The binder, an antibody Fv, covered a patch where a helix ends, a short loop turns into the next helix, and the C-terminal tail passes nearby. This surface, a mix of charged side chains, hydrophobic spots and exposed backbone, belongs to a helix-turn-helix transcriptional regulator from Cyanophyceae. Every structure and binding effect described here came from computational prediction rather than measurement.

Target sequence: MVEIAKVINISPTYFASLFKRATGISPHQYVIKQRVERAKMLLSKTDLAIANIALELGFSSQSHLTQQFKRFTGMTPKQVRPSS

Starting design: VH: QVQLQQPGAELVKPGASVKLSCKASGYTFTKYYLNWVKQRPGQGLEWIGNIDPSDDDTNYNEKFKRKATLTVDTSSSTAYMQLSSLTSDDSAVYYCVRLLGGEPGFSYWGQGTLVTVSA VL: DIVMTQAAPSVSVTPGESVSISCRSSKSLLSAHGDIQLYWFLQRPGQSPQLLIYRASNRASGVPDRFSGSGSGTAFTLRISRVEAEDVGVYYCLQRLESPKTFGAGTKLELK

Predicted starting complex, target first:
């Protein structure tokens, strides 16, 4: 798979700087944000246990998912899913 | 194949307690919430509550919070609901349910346990 | 609690014809993520309920295409075309937006 930095022949560090200036967050934080968005979808569409959602989306733990989810949404996964 | 196995019937006396079982098979027990639903004879469905088998997180319908206690035994993949202080209003069929799955939406219901409260 | 109302306790239909079953909620069932948290179940005589429709309009696995769900906000409809004998039973709507989950009282489908 060809990365954008390799295609345009620039360093990964420089690409990260351009990305952050354009979007307001680092590429790493953008990936975490995308995982949180997928977690919202799974909370809405399924009765998957929250620990299993964390595992499937690549969070290191349910606590890690909860921390990041709260940071990006202002609420915990359990608060968003009272009807689970 | 997913199965939720429940005893067919329980006959109990007023004032007593009963502990209903639900043996899960065919999936990873800790992966999904398990729900309990009440159906009185000839009547509709009421959600009692659910439990997350991975951490024992429980959510109750307030109507049942003093009536029902949900637990699990992950070593045997079995869920339990204890009903306390039984009255004739508790005579019903009780289902354990994996109510919602992932895509494409599946729902798995036990066969139900008929609880009869009789003097 | 969100109240789910199925105004018709029963409907009668001639085999081969179509019928609609209505369900209303006391508040919008649209979640923050854009999902409508409305579900339809069928309970045939002597059986456990089975899922027919999830998130208002999606057929569950194995459900014939003559079953369709529609609606948004607070008003929802289950349509059954070309009704067959195996469609007899009680139809329930369920909301999953807020705890406690609540069912409608049910609508019994009978054949003429």
């Amino acid at each position: 798979m060809v990365e954008i930095a390799k295609v345009i022949n620039i360093s990964p560090t420089y690409f990260a700087s351009l990305f952050k200036r354009a979007t307001g967050i680092s590429p790493h934080q953008y990936v975490i944000k995308q995982r949180v968005e997928r977690a919202k979808m799974l909370l809405s569409k399924t009765d998957l246990a929250i620990a299993n959602i964390a595992l499937e989306l690549g969070f290191s733990s349910q606590s890690h998912l909860t921390q990041q989810f709260k940071r990006f949404t202002g609420m915990t996964p359990k608060q968003v899913r009272p009807s689970s | 194949q997913v199965q939720l196995q429940q005893p067919g019937a329980e006959l109990v006396k007023p004032g007593a307690s009963v502990k209903l079982s639900c043996k899960a098979s065919g999936y990873t027990f800790t992966k999904y919430y398990l729900n309990w639903v009440k159906q009185r004879p000839g009547q509709g469905l009421e959600w009692i509550g659910n439990i997350d088998p991975s951490d024992d997180d429980t959510n109750y319908n307030e109507k049942f919070k003093r009536k029902a206690t949900l637990t699990v035994d992950t070593s045997s993949s079995t869920a339990y609901m204890q009903l306390s202080s039984l009255t004739s209003d508790d005579s019903a069929v009780y289902y354990c349910v994996r109510l919602l799955g992932g895509e494409p939406g599946f729902s798995y219901w036990g066969q139900g346990t008929l609880v009869t409260v009789s003097a | 609690d969100i109240v789910m109302t199925q105004a018709a306790p029963s409907v009668s239909v001639t085999p081969g014809e179509s019928v609609s079953i209505s369900c209303r909620s006391s508040k919008s069932l649209l979640s923050a993520h854009g999902d409508i948290q409305l579900y339809w179940f069928l309970q045939r005589p002597g059986q456990s309920p089975q899922l027919l429709i999830y998130r208002a309009s999606n057929r569950a696995s194995g459900v014939p295409d003559r079953f369709s769900g529609s609606g948004s906000g607070t008003a929802f409809t289950l349509r059954i075309s070309r009704v067959e004998a195996e469609d007899v039973g009680v139809y329930y709507c369920l909301q999953r937006l807020e705890s406690p989950k609540t069912f409608g009282a049910g609508t019994k489908l009978e054949l003429k």

Heavy-chain residues carry the prefix H:, light-chain residues L:, and target residues none. Numbering is sequential along each chain. Each candidate was built from, and compared with, the working design, meaning the best one so far.

## Candidate 1: H:K31S and H:L99A

Together, H:K31S and H:L99A were predicted to weaken binding. In CDR-H1, H:Lys31 had lain against Leu48 and Asn52, formed a salt bridge with Glu56 and hydrogen-bonded backbone to backbone with Ala49. H:Leu99, in CDR-H3, had only grazed Asp47. Both replacements were smaller, and serine cannot form the salt bridge, but without a reliable pose the cause remained open.

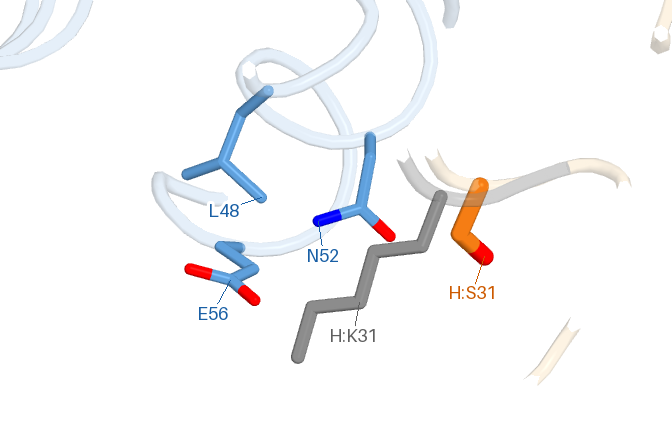
H:K31S overlaid on the earlier pose near Leu48, Asn52 and Glu56, with the old side chain gray, the new one orange and target residues blue. Throughout, dashed lines are the polar contacts of just the one model drawn; only those that persist from model to model count as bonds in the text.

## Candidate 2: H:Y32F and H:Y33L

With H:Y32F and H:Y33L in CDR-H1, the modelled interaction got much stronger. H:Phe32 rested on Leu48 as the tyrosine had. H:Leu33 kept the backbone hydrogen bond and packing with Asp47, but traded contacts with Leu48, Ala49 and Ser84 for one with Arg81. A compact hydrophobic side chain may fit better there, although neither mutation was tested alone. Both entered the working design.

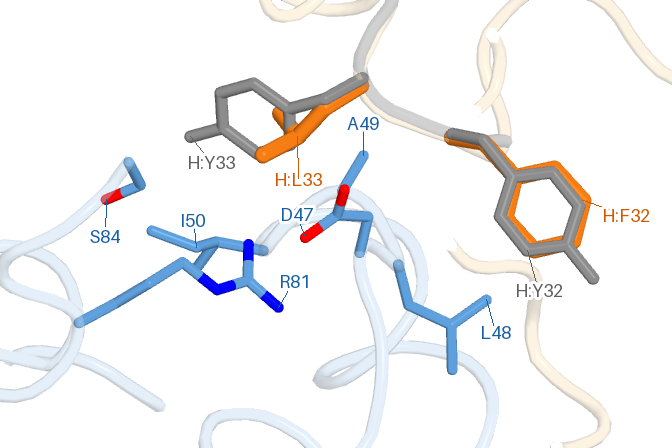
H:Y32F and H:Y33L among Asp47, Leu48, Ala49, Ile50, Arg81 and Ser84.

## Candidate 3: H:F32W

H:F32W was predicted to be neutral. The larger ring still covered Leu48 and also reached Asp47, while L:Arg55 and L:Ser99 gained contacts elsewhere. The position apparently tolerated extra aromatic bulk without profiting from it, and phenylalanine stayed.

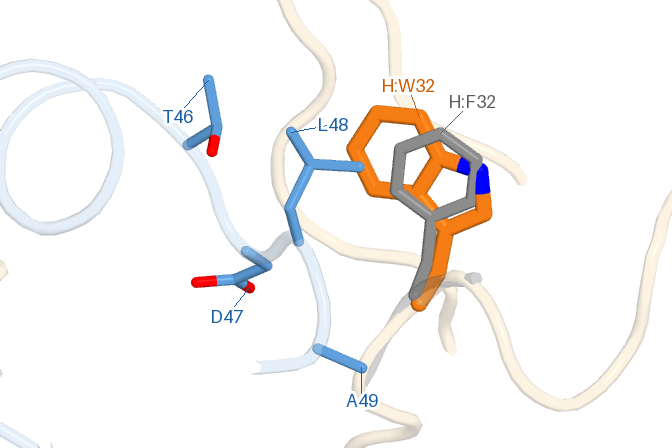
H:F32W beside Thr46, Asp47, Leu48 and Ala49.

## Candidate 4: H:G105S

H:G105S, in CDR-H3, was computed to be favorable and was carried forward. Neither residue touched the target consistently, so contacts did not explain the gain. Serine is less flexible than glycine and might have steadied the loop.

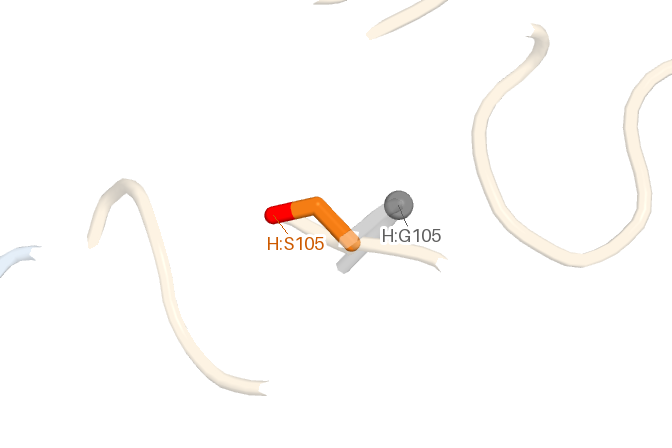
H:G105S, with no target residue close enough to be drawn.

## Candidate 5: H:N35H and H:D52I

The candidate carrying H:N35H and H:D52I was expected to be a much weaker binder. In CDR-H1, histidine preserved the asparagine's hydrogen bond to Asp47. In CDR-H2, isoleucine hardly met Ala49, against which the aspartate had packed. H:Leu33 also lost Arg81, and H:Asp55 lost its hydrogen bond to Gln62. A branched, nonpolar residue may have disturbed this polar loop, though the histidine could have contributed.

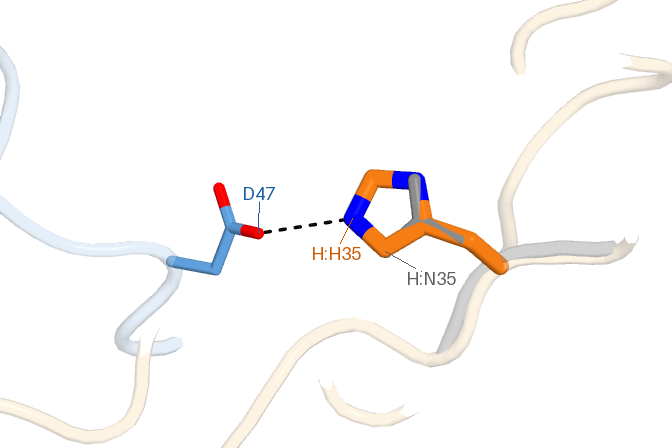
H:N35H next to Asp47.

## Candidate 6: H:D57S

H:D57S was predicted to be deleterious. This CDR-H2 aspartate had packed against Lys78 and paired with its charge, whereas the short, neutral serine scarcely reached it. H:Asp55 took up a salt bridge with Lys78, but that apparently did not compensate.

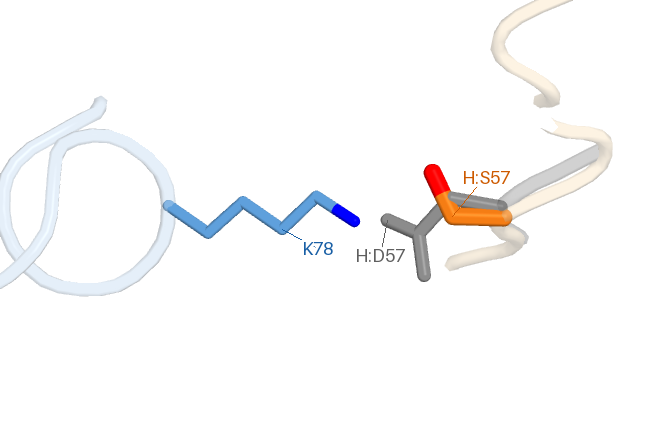
H:D57S facing Lys78.

## Candidate 7: H:K31Q and H:F32Y

Combining H:K31Q with H:F32Y was computed to be highly unfavorable. Glutamine retained the Ala49 backbone bond and the Asn52 contact, but lost Leu48 and the Glu56 salt bridge. The restored tyrosine still lay on Leu48. Elsewhere, L:His33 gained Val80 and L:Asp35 lost its salt bridge to Lys45. Losing lysine's charge and long aliphatic stem was a plausible cause, but the tyrosine hydroxyl could not be excluded.

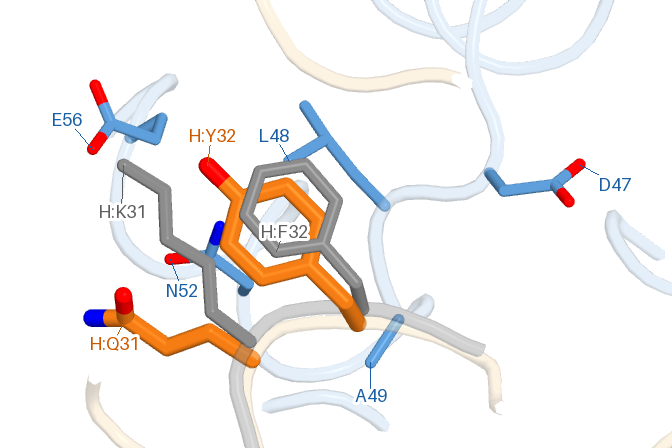
H:K31Q and H:F32Y near Asp47, Leu48, Ala49, Asn52 and Glu56.

## Candidate 8: H:D57W and L:R96P

The modelled interaction got far weaker with H:D57W and L:R96P. In CDR-L3, L:Arg96 had hydrogen-bonded to the backbone of Leu43, Ser44 and Thr46, formed a salt bridge with Asp47 and leaned on Pro82. Proline can offer no such polar network, and tryptophan cannot pair with the charge of Lys78. No dependable pose emerged, and either mutation could have been responsible.

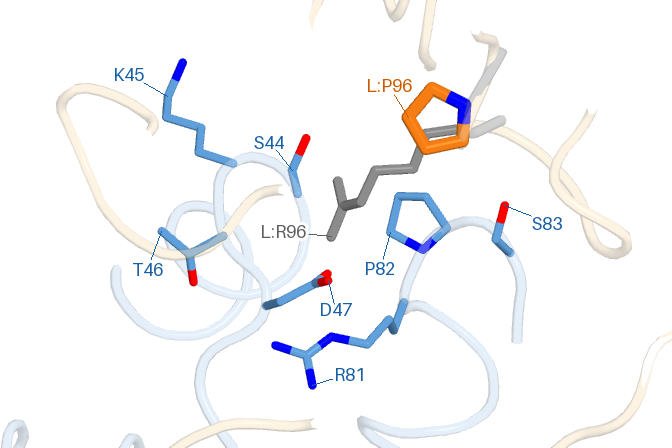
L:R96P overlaid on the earlier pose, with Ser44 through Asp47 and Arg81 through Ser83.

## Candidate 9: L:D35N

L:D35N, in CDR-L1, was predicted to weaken binding. Asparagine kept the hydrogen bond to Ser44 and the packing on Lys45, but lost the salt bridge to that lysine. Since the two side chains are nearly the same shape, the charge probably mattered. A new salt bridge between L:Lys101 and Asp47 did not offset the loss.

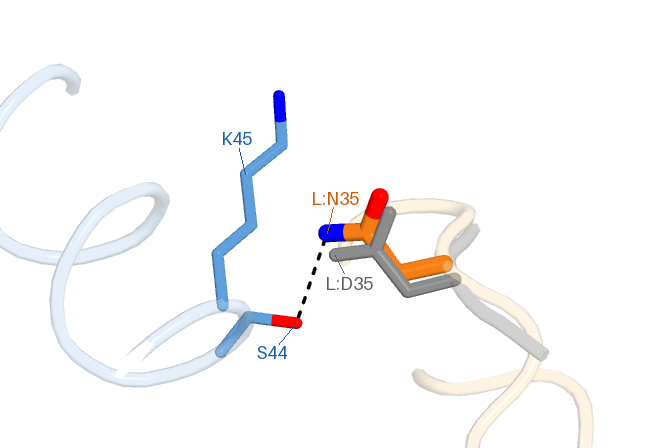
L:D35N beside Ser44 and Lys45.

## Candidate 10: L:D35E

L:D35E was computed to be unfavorable. Glutamate still touched Lys45 but formed neither the salt bridge nor the Ser44 hydrogen bond, although L:Arg55 and L:Lys101 gained polar contacts. Its extra methylene presumably misplaced the carboxylate, suggesting that this site needed aspartate's length as well as its charge.

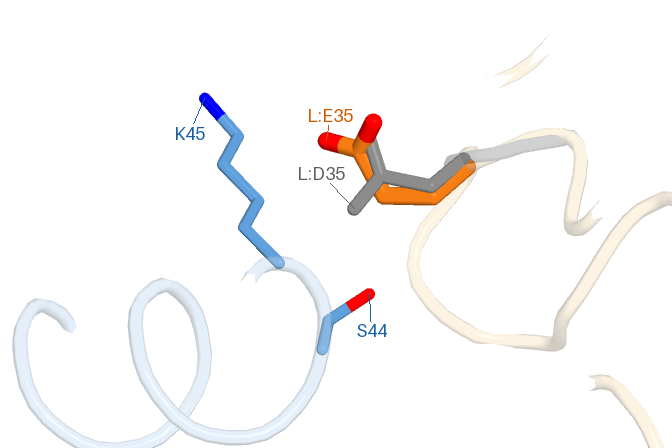
L:D35E beside Ser44 and Lys45.

## Candidate 11: H:L100M and L:R55V

H:L100M with L:R55V was predicted to be strongly deleterious. In CDR-H3, methionine reproduced leucine's packing on Thr46 and Asp47 and its backbone bond to Asp47. In CDR-L2, valine removed a positive charge near Lys45, but also most of the arginine's contact with it, and the L:Asp35 salt bridge disappeared. Arginine may have helped position Lys45 despite their like charges, though the mutations were not separated.

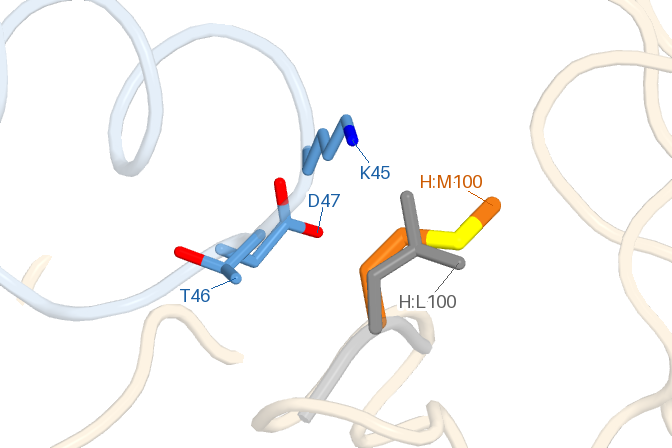
H:L100M against Lys45, Thr46 and Asp47.

## Candidate 12: H:L100G

H:L100G was expected to give a far weaker binder. It removed the side chain that covered Thr46 and Asp47, and the complex could not be placed with confidence. Glycine likely left a gap and made CDR-H3 more flexible.

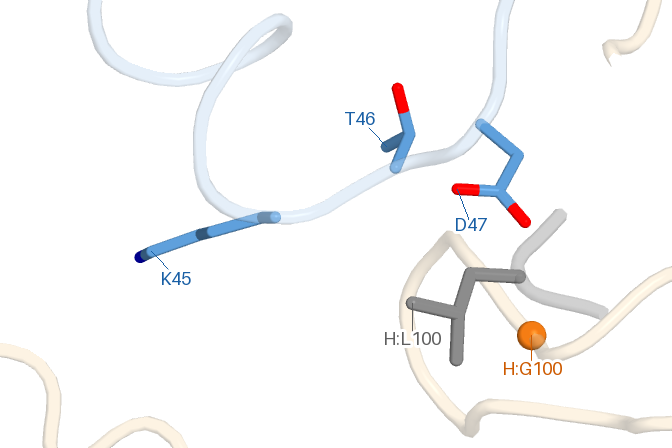
H:L100G near Lys45, Thr46 and Asp47.

## Candidate 13: L:S99G

Predicted binding was essentially unchanged by L:S99G. The CDR-L3 serine had rested on Ser83, which glycine only brushed. This contact with the target's tail seemed to contribute little, and the working design kept its serine.

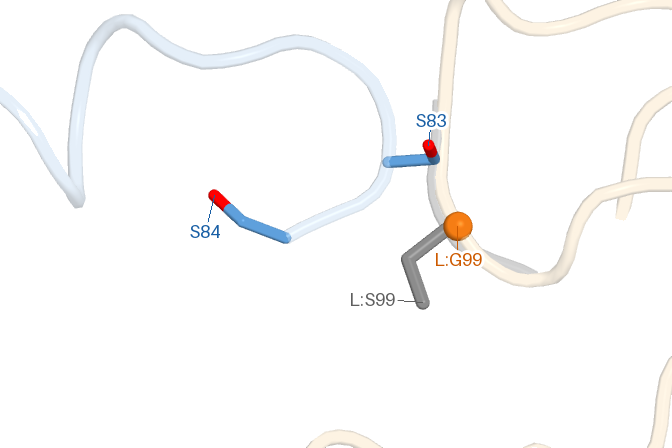
L:S99G near Ser83 and Ser84.

## Candidate 14: L:R96L

On its own, L:R96L was predicted to weaken binding greatly. No trustworthy pose was found. Leucine can neither donate side-chain hydrogen bonds to the backbone of Leu43, Ser44 and Thr46 nor pair with Asp47. Carbonyls at a helix end welcome a positive donor, which probably made arginine valuable even with Arg81 close by.

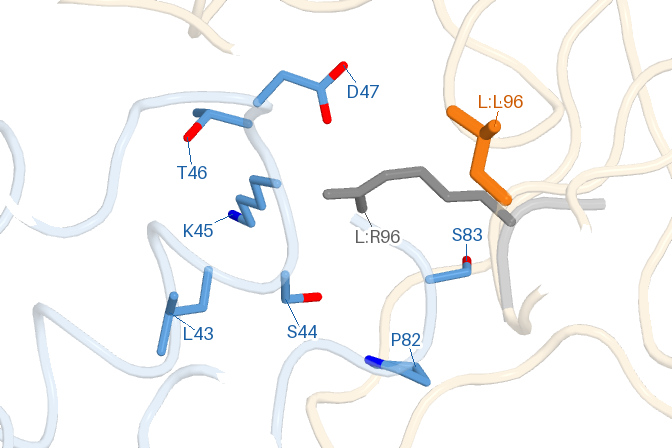
L:R96L near Leu43 through Asp47, Pro82 and Ser83.

## Candidate 15: H:S54G

H:S54G, in CDR-H2, was predicted to be beneficial and joined the working design. Serine had skimmed Ala49, Ala51 and Gln62, while glycine made no lasting contact. Around it, H:Asp52 gained a hydrogen bond to the Ile50 backbone, and L:Arg55 one to the Lys45 backbone. The backbone bond with Asp47 passed from H:Leu100 to H:Gly101, H:Leu100 left Thr46, and H:Asn35 released Asp47. Glycine may have let the loop settle more comfortably.

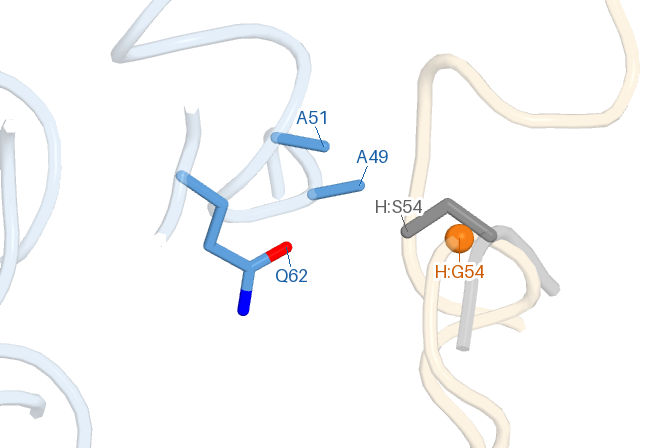
H:S54G near Ala49, Ala51 and Gln62.

## Candidate 16: H:L33N

H:L33N made the modelled interaction much weaker. The backbone hydrogen bond to Asp47 survived, but packing on Asp47 and Arg81 vanished. Although both neighbors are charged, the site seemed to prefer a hydrophobic side chain lying along their carbon atoms.

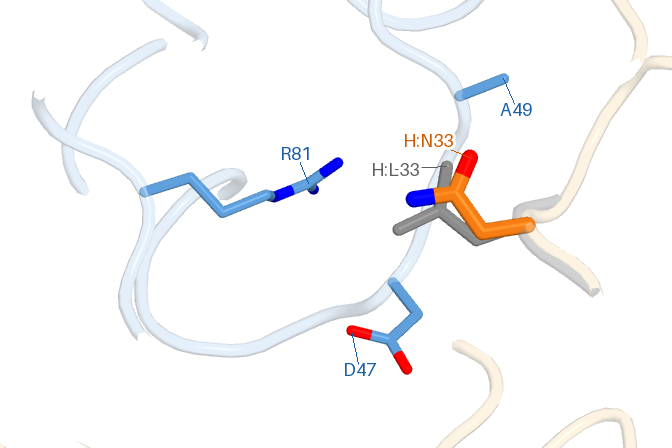
H:L33N among Asp47, Ala49 and Arg81.

## Candidate 17: H:G102A

H:G102A was predicted to be deleterious. This CDR-H3 glycine had lightly touched Lys45 and Thr46, and alanine grazed only Thr46. H:Leu100 regained Thr46, but H:Gly101 lost its backbone bond to Asp47. The added methyl group may have shifted the loop's shape.

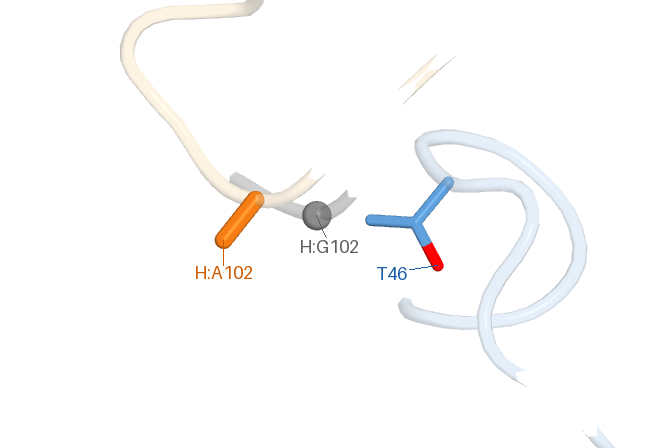
H:G102A next to Thr46.

## What the target wants

The best design was candidate 15, carrying H:Y32F, H:Y33L, H:S54G and H:G105S. It had a confidently modelled interface and was expected to be a much stronger binder than the starting design.

Final design: VH: QVQLQQPGAELVKPGASVKLSCKASGYTFTKFLLNWVKQRPGQGLEWIGNIDPGDDDTNYNEKFKRKATLTVDTSSSTAYMQLSSLTSDDSAVYYCVRLLGGEPSFSYWGQGTLVTVSA VL: DIVMTQAAPSVSVTPGESVSISCRSSKSLLSAHGDIQLYWFLQRPGQSPQLLIYRASNRASGVPDRFSGSGSGTAFTLRISRVEAEDVGVYYCLQRLESPKTFGAGTKLELK

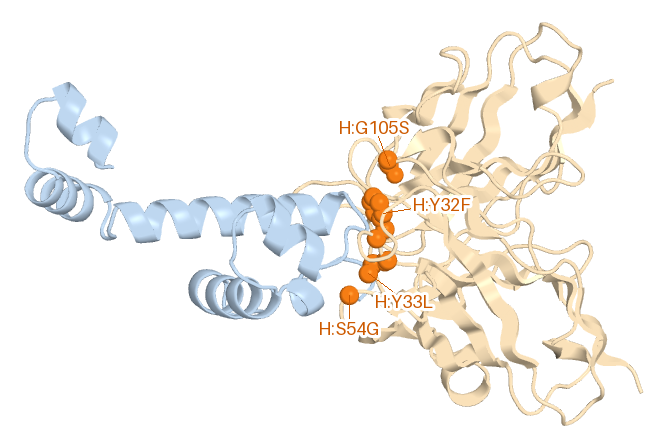
The final complex, with the target pale blue, the binder pale orange and side chains that differ from the start as orange spheres.

The predictions favored a binder centered on Asp47 and the helix end before it. L:Arg96 supplied positive charge and hydrogen bonds, H:Leu33 and H:Leu100 supplied hydrophobic packing, and the backbones of H:Leu33 and H:Gly101 bonded to Asp47. Leu48 accepted phenylalanine or tryptophan at H:32.

Around this core, the predictions favored aspartates at L:35 and H:57, facing Lys45 and Lys78. Glycine suited H:54 and H:102, serine suited H:105, and L:99 tolerated losing its side chain. H:Lys31, H:Asp52 and L:Arg55 looked worth keeping, though they were changed only in paired mutations, and the final model lacked the H:Lys31 salt bridge to Glu56.

The changes computed to be unfavorable showed what to avoid: replacing L:Arg96 with a nonpolar residue, making H:33 small and polar, removing the H:100 side chain, neutralizing either lysine-facing aspartate, lengthening L:Asp35 or adding bulk at H:102.